User: The target is the archaeal UPF0146 protein D6733_00145.

Target sequence: MLPDHKDIAGYILSNYGDAGKIVEVGIGAEDSLFRELARKKGLEVLATDIAPIAGAYRDDAREPDMAIYRGADLIYSIRPPPELIPHLERIADHVGASLLIRPLSTDSCCKPPSMRLVNHGKAVLWEKRL

Starting minibinder: MSELRVELPMSEEAAERAIDRLFDYARETGVYGLAITIRYGDDPPSSAVIVRFRDDENPPRARERFRGSIERVKAELRAAR

Predicted complex (target, then binder):
């Protein structure tokens, strides 16, 4: 269990409690946050990765299958490669979703001007609300 | 995108346990594109787990094994009654 993942889950559940659909992009091998959100009643949560673990959707956010994201209220990504962030913004804008990023610690100077900094417990997040 | 959809009526308490088991079974069987939602009815009060998974990205054997795992969850819920 990663300590900031619990704080990220808390932030999402507190601020997006009315969400019907949330998508994690780039889940990798760590699914504890994803599974915690999946227990939320009435919430559909999906995960994507270019090389997914079982359970996740195979998708490259640089050439996305928009059907995966259609209807999402929130898209979030944990430690995405910096070059992926513009693609995540494009997807979120296209489907009308908010975007939440937990950046790599080495990328703190590179926050897009469209996103605001959020501190919640141990989590440092970049957020664009729609 | 082609998806299979299975509805599993069960109590709220059972749903929380079933979700973890269903994700574990997906890993065991190799099923991709899984979405799980807990749905409620209000009159009378009811709950169900809705399982959706991609048909066209999953080999037939993986789908068959995962469907078998879903049947195991159903049997466990009956036994716990």
């Amino acid at each position: 269990m990663l300590p900031d993942h619990k704080d990220i889950a808390g932030y999402i559940l507190s601020n997006y409690g009315d969400a019907g659909k949330i998508v994690e992009v780039g889940i990798g091998a760590e699914d504890s946050l994803f599974r915690e959100l999946a227990r939320k009643k009435g919430l559909e949560v999906l995960a994507t990765d270019i090389a997914p673990i079982a359970g996740a959707y195979r998708d490259d956010a640089r050439e996305p299958d928009m059907a995966i994201y259609r209807g999402a209220d929130l898209i979030y990504s944990i430690r995405p490669p910096p070059e992926l962030i513009p693609h995540l913004e494009r997807i979120a804008d296209h489907v009308g979703a908010s975007l939440l990023i937990r950046p790599l610690s080495t990328d703190s100077c590179c926050k897009p001007p469209s996103m605001r900094l959020v501190n919640h417990g141990k989590a440092v997040l970049w957020e664009k609300r729609l | 995108m082609s998806e299979l959809r299975v509805e599993l009526p069960m109590s709220e308490e059972a749903a929380e346990r079933a979700i973890d088991r269903l994700f574990d079974y997906a890993r065991e069987t190799g099923v991709y594109g899984l979405a799980i939602t807990i749905r409620y009815g209000d009159d009378p009060p009811s709950s169900a787990v809705i399982v959706r998974f991609r048909d066209d990205e999953n080999p037939p054997r993986a789908r068959e094994r995962f469907r078998g795992s879903i049947e195991r969850v159903k049997a466990e819920l009956r036994a716990a009654r």

Reply: All structures and binding effects here are predictions, not experimental findings.

User: Explain what D20V, F23M and R54I together do to predicted binding. Binder Asp20 pairs with target Arg39, Phe23 packs against target Phe34, Arg35 and Ala38, and Arg54 meets target Tyr57 and Asp65.

Reply: They greatly impair predicted binding, leaving no reliable pose. Removing two salt bridges and an aromatic ring at once may be too much.

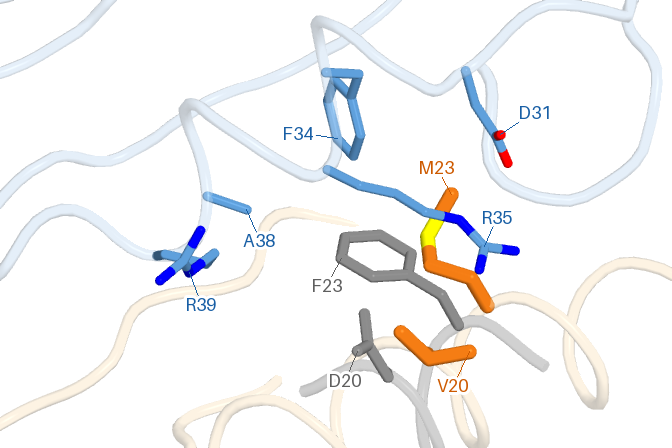
F23M and D20V near target Phe34, Arg35 and Arg39, with old side chains gray, new ones orange and target residues blue. Dashes in these pictures mark polar contacts in a single prediction; some don't hold up in repeat predictions, and the text doesn't count them.

User: Would I regret ordering R52K, R54F and R67A? Binder Arg52 and Arg54 form salt bridges with target Glu44 and Asp65; Arg67 has no steady contact.

Reply: Probably; predicted binding gets worse, and the placement is uncertain. Lysine keeps its charge but phenylalanine cannot pair with aspartate, which may contribute.

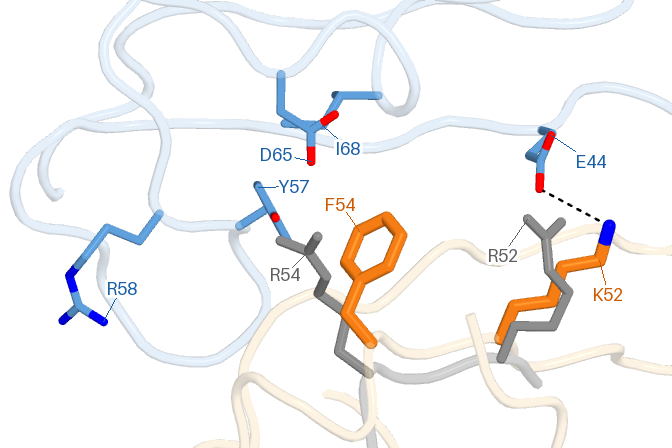
R54F and R52K near target Glu44, Tyr57 and Asp65.

User: True or false: V31E, R52Q and R54Y weaken predicted binding. Besides those two arginines, this replaces binder Val31, whose backbone hydrogen-bonds to target Gly55.

Reply: True, predicted binding falls sharply, without a dependable pose. Losing two positive charges facing acidic target residues is a plausible cause.

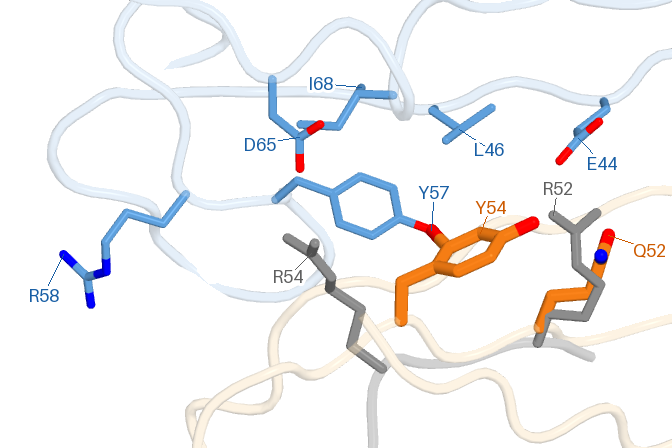
R54Y and R52Q near target Glu44, Tyr57 and Asp65.

User: Is M1Y with R52W expected to bind weaker or stronger? Binder Met1 rests on target Tyr57, and Arg52 pairs with target Glu44.

Reply: Much weaker, by prediction, with no clear pose. Tryptophan cannot keep the salt bridge, though either substitution could be responsible.

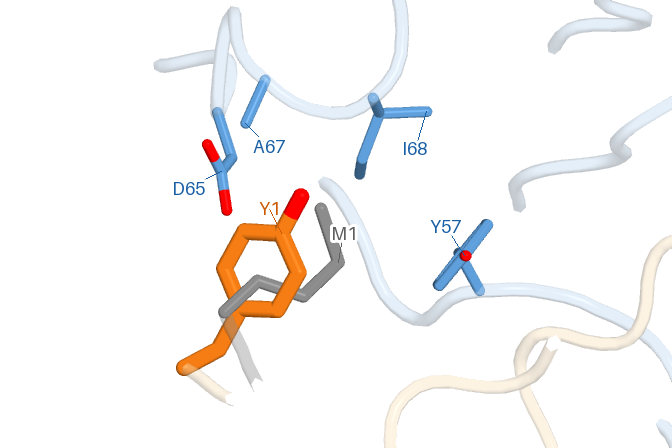
M1Y near target Tyr57, Asp65 and Ile68.

User: Does modelled binding get worse or better with I19V? Ile19, in the binder's first helix, packs against target Ala38.

Reply: Better, the prediction says, so this becomes the parent sequence. Val19 still touches Ala38, and binder Asp20 and Ile38 gain packing on target Arg39. Binder Glu3 loses its hydrogen bond to target Tyr57, and Phe23 its contact with Ala38. The smaller side chain may let the helix settle differently.

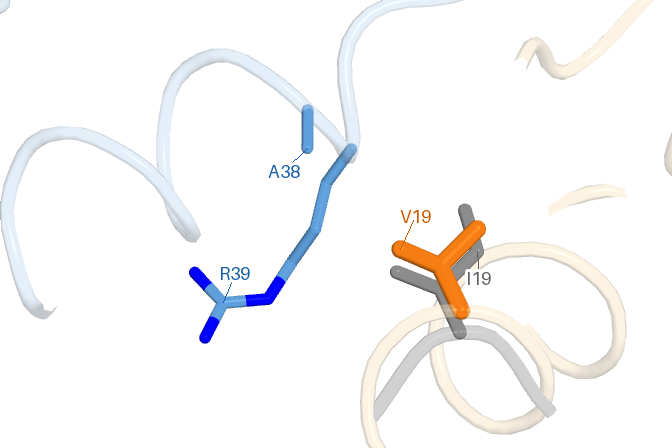
I19V beside target Ala38 and Arg39.

User: Classify A35T with T37V: enhancing, neutral or detrimental? In the binder's second strand, Ala35 touches target Glu44 and Leu46, and Thr37 touches target Gly42.

Reply: Enhancing, as modelled, and both carry forward. Thr35 adds a hydrogen bond to target Tyr57, while Val37 extends its packing to target Leu43 and Glu44. Both suit a strand, and either could supply the gain.

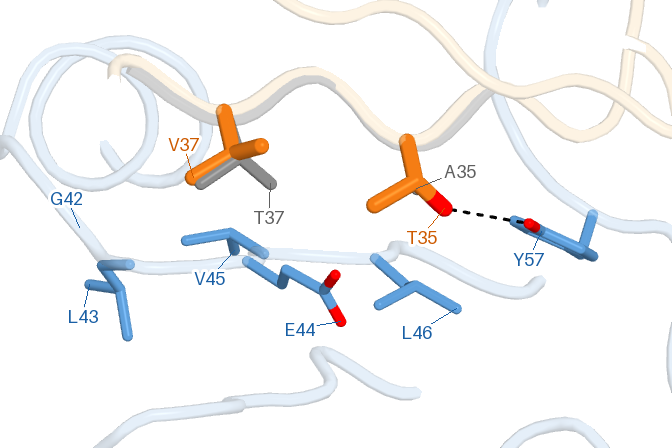
A35T and T37V against target Gly42, Leu43, Glu44, Leu46 and Tyr57.

User: Explain what E57K does. Binder Glu57, in a loop, only grazes target Tyr57 and Arg58.

Reply: It severely impairs predicted binding. Lys57 makes no steady contact, and binder Thr35 loses target Leu46. Repulsion from Arg58 may be the reason.

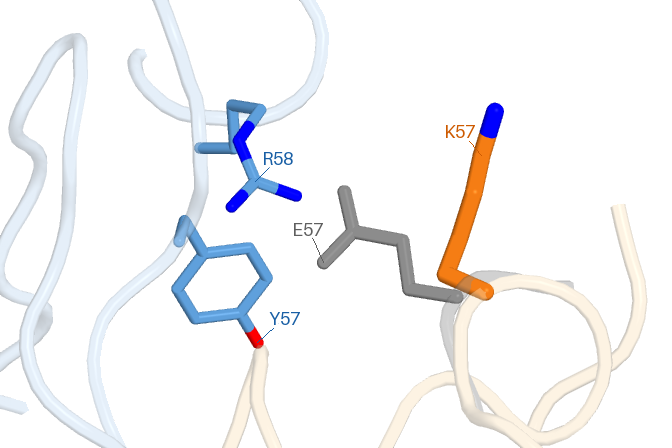
E57K near target Tyr57 and Arg58.

User: Would I regret R54Q? Arg54, in the binder's third strand, packs on target Tyr57 and Ile68 and pairs with target Asp65.

Reply: Probably; computed binding declines. Gln54 keeps only Tyr57, although binder Glu57 gains a salt bridge with target Arg58. Arginine's reach and charge both seem useful here.

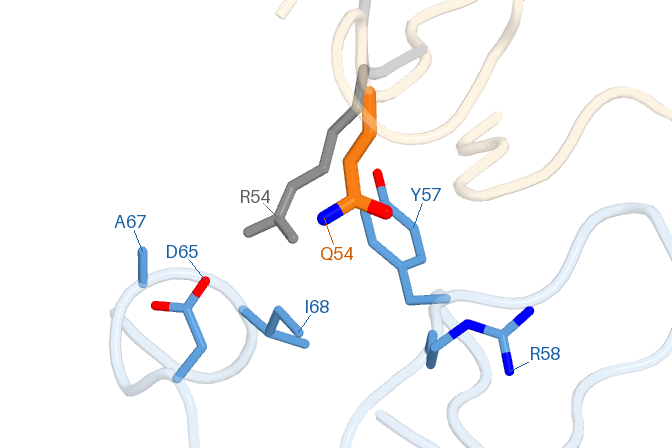
R54Q near target Tyr57, Asp65 and Ile68.

User: True or false: the candidate with F23M, L34F and R54Q is predicted to bind less well than the parent sequence. Binder Phe23 lies against the target helix, Leu34 packs and backbone-bonds with target Gly55, and Arg54 pairs with target Asp65.

Reply: True, predicted binding is far weaker, with no trustworthy pose. R54Q alone costs less, suggesting that one or both of the others add harm.

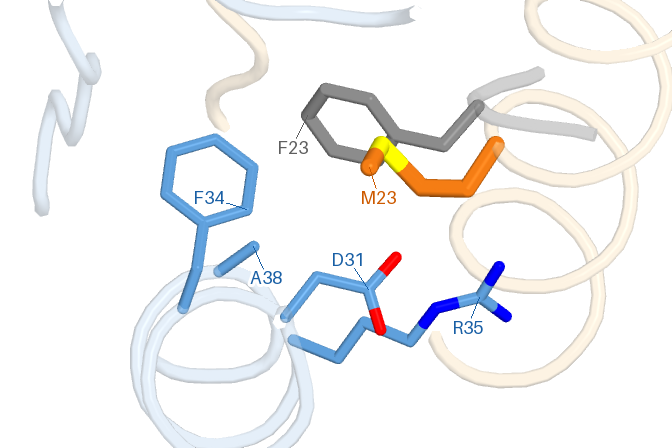
F23M near target Phe34, Arg35 and Ala38.

User: Is M1F expected to bind weaker or stronger? Binder Met1 now just brushes target Tyr57.

Reply: Much weaker is the prediction, and the pose becomes uncertain. So faint a contact doesn't explain this, though the earlier candidate with an aromatic here also fares badly.

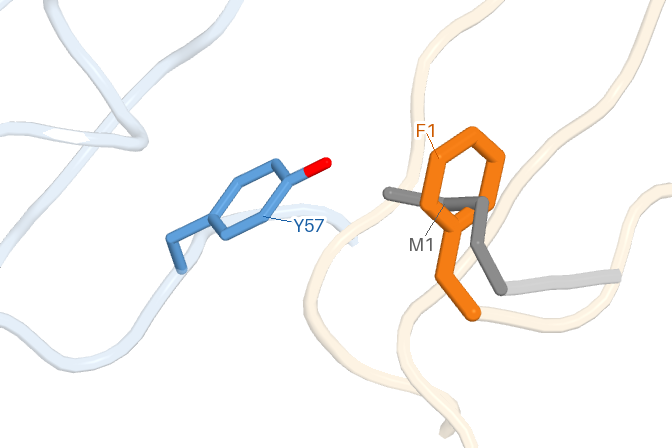
M1F near target Tyr57.

User: Is predicted binding worse or better with F23A? Binder Phe23 covers target Phe34, Arg35 and Ala38.

Reply: Far worse, as computed. Ala23 reaches only Arg35. The ring probably buries a nonpolar patch that a methyl group cannot cover.

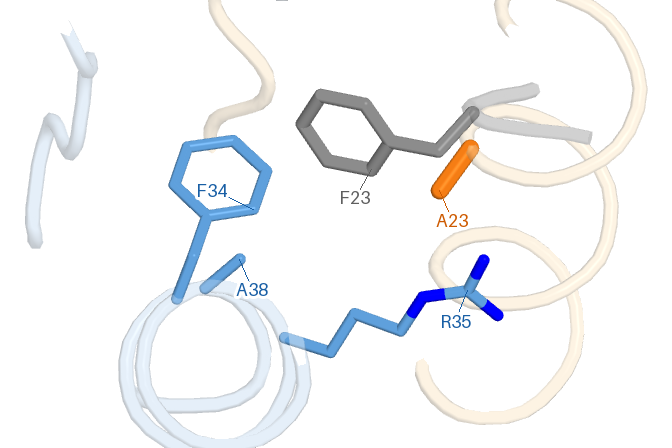
F23A opposite target Phe34, Arg35 and Ala38.

User: How would you classify E16R with T35E? Binder Glu16 packs on target Arg39; Thr35 touches target Glu44 and Leu46 and hydrogen-bonds to target Tyr57.

Reply: Strongly detrimental, by prediction. Both keep those contacts, but binder Val37 loses Glu44. Glu35 sits near Glu44 and Arg16 against Arg39, so like charges may repel at either site.

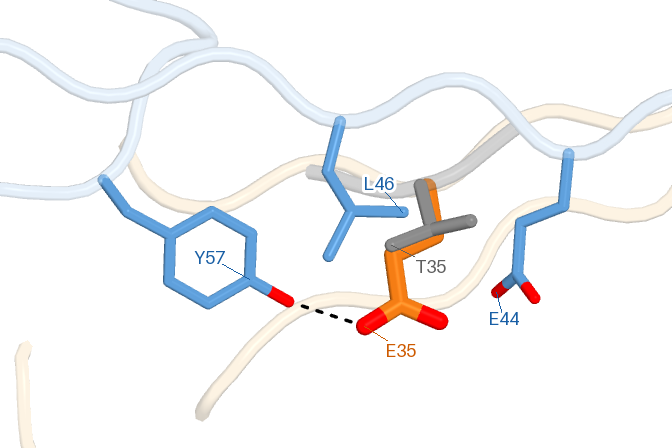
T35E near target Glu44, Leu46 and Tyr57.

User: Explain the effect of E57Q on computed binding. Binder Glu57 lightly touches target Tyr57 and Arg58.

Reply: It enhances predicted binding and joins the parent sequence. Gln57 packs on both and hydrogen-bonds to the Arg58 backbone, while binder Phe23 gains target Gly55. A neutral amide may nestle here more easily than glutamate or lysine.

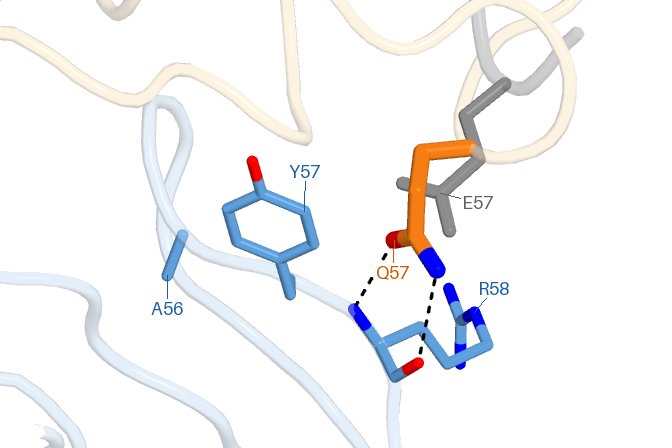
E57Q beside target Tyr57 and Arg58.

User: Is D55L something I'd regret? Asp55, in a binder loop, has no lasting target contact.

Reply: Probably; modelled binding drops steeply, with no reliable placement. Contacts don't explain it, but aspartate might shape the loop between binder Arg54 and Gln57.

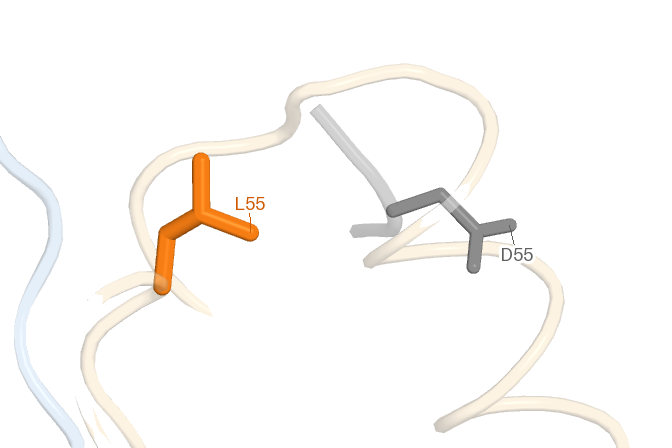
D55L laid onto the earlier design's pose, with no target residue close enough to draw.

User: True or false: R17E, G30M and Y40E weaken predicted binding. In the parent sequence, none of binder Arg17, Gly30 and Tyr40 steadily touches the target.

Reply: False; predicted binding improves, and all three are kept. Glu40 packs on target Lys41, Met30 grazes target Ala54, and Glu17 has no steady contact. An acid beside lysine may help, but the credit cannot be divided.

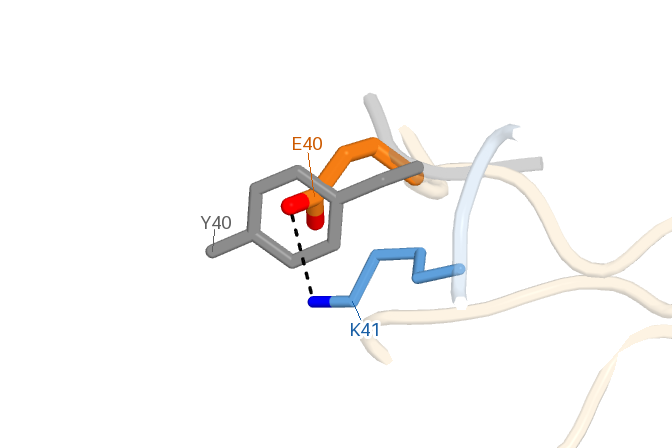
Y40E beside target Lys41.

User: Is D24E with G33A expected to bind weaker or stronger? Binder Asp24 pairs with target Arg35, and the Gly33 backbone hydrogen-bonds to target Ala56 and Tyr57.

Reply: Weaker, the model suggests. Glu24 loses the salt bridge. Ala33 bonds to the backbones of target Gly55 and Ala56 but merely packs on Tyr57, and binder Phe23 loses Gly55. Either added bulk could disturb the fit.

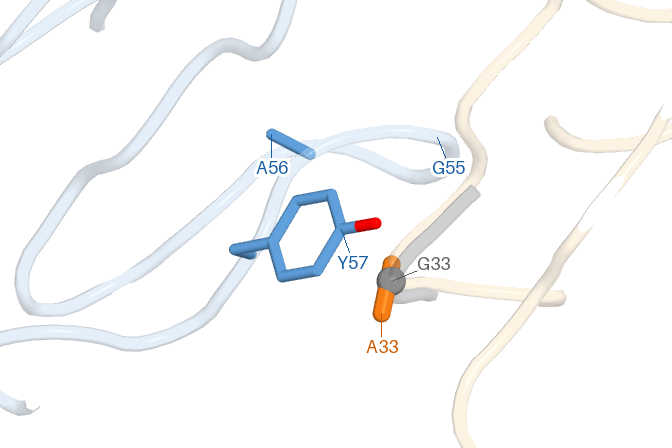
G33A beside target Gly55, Ala56 and Tyr57.

User: Does G33V make modelled binding worse or better? It replaces that same binder glycine, bonded to target Ala56 and Tyr57.

Reply: Much worse, in prediction, with no convincing pose. A branched side chain probably crowds this close backbone approach.

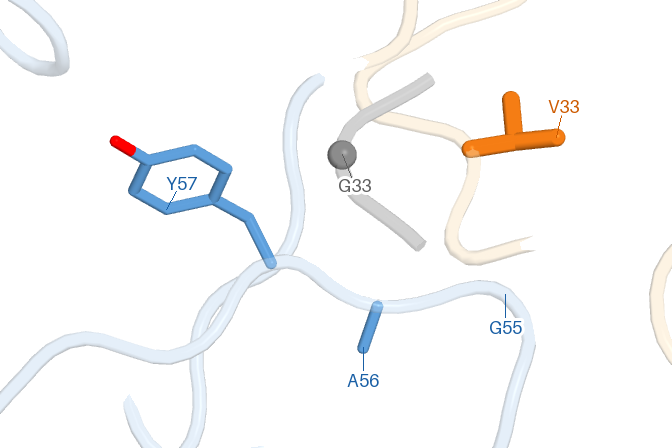
G33V near target Gly55, Ala56 and Tyr57.

User: Which candidate is best overall, and what does this target want?

Reply: The best carries R17E, I19V, G30M, A35T, T37V, Y40E and E57Q. It is predicted to bind far better than the start, with a confidently modelled interface.

Final sequence: MSELRVELPMSEEAAEEAVDRLFDYARETMVYGLTIVIREGDDPPSSAVIVRFRDDQNPPRARERFRGSIERVKAELRAAR

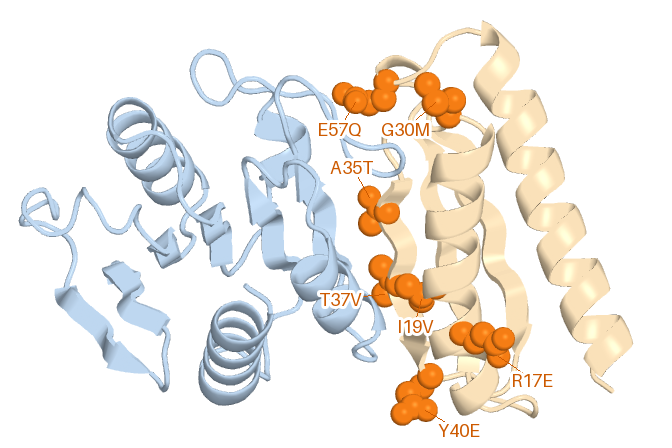
The final complex, with the target pale blue, the binder pale orange and side chains that differ from the start as orange spheres.

Along the binder's first helix, the predictions favor compact Val19, aromatic Phe23 against target Phe34, and acidic Asp20 and Asp24 facing target Arg35 and Arg39. In the middle, they favor Gly33 for backbone bonding to the target loop, followed by uncharged, branched Thr35 and Val37.

They also favor binder Arg54 opposite target Asp65 and neutral Gln57 beside target Arg58. Keeping binder Arg52 for target Glu44 and Glu40 for target Lys41 looks sensible, though neither is changed alone.

In the binder, they disfavor shrinking Phe23, enlarging Gly33 and adding charges that match nearby target residues. An aromatic at position 1 or leucine at 55 also fares badly, despite little or no target contact there in the parent sequence.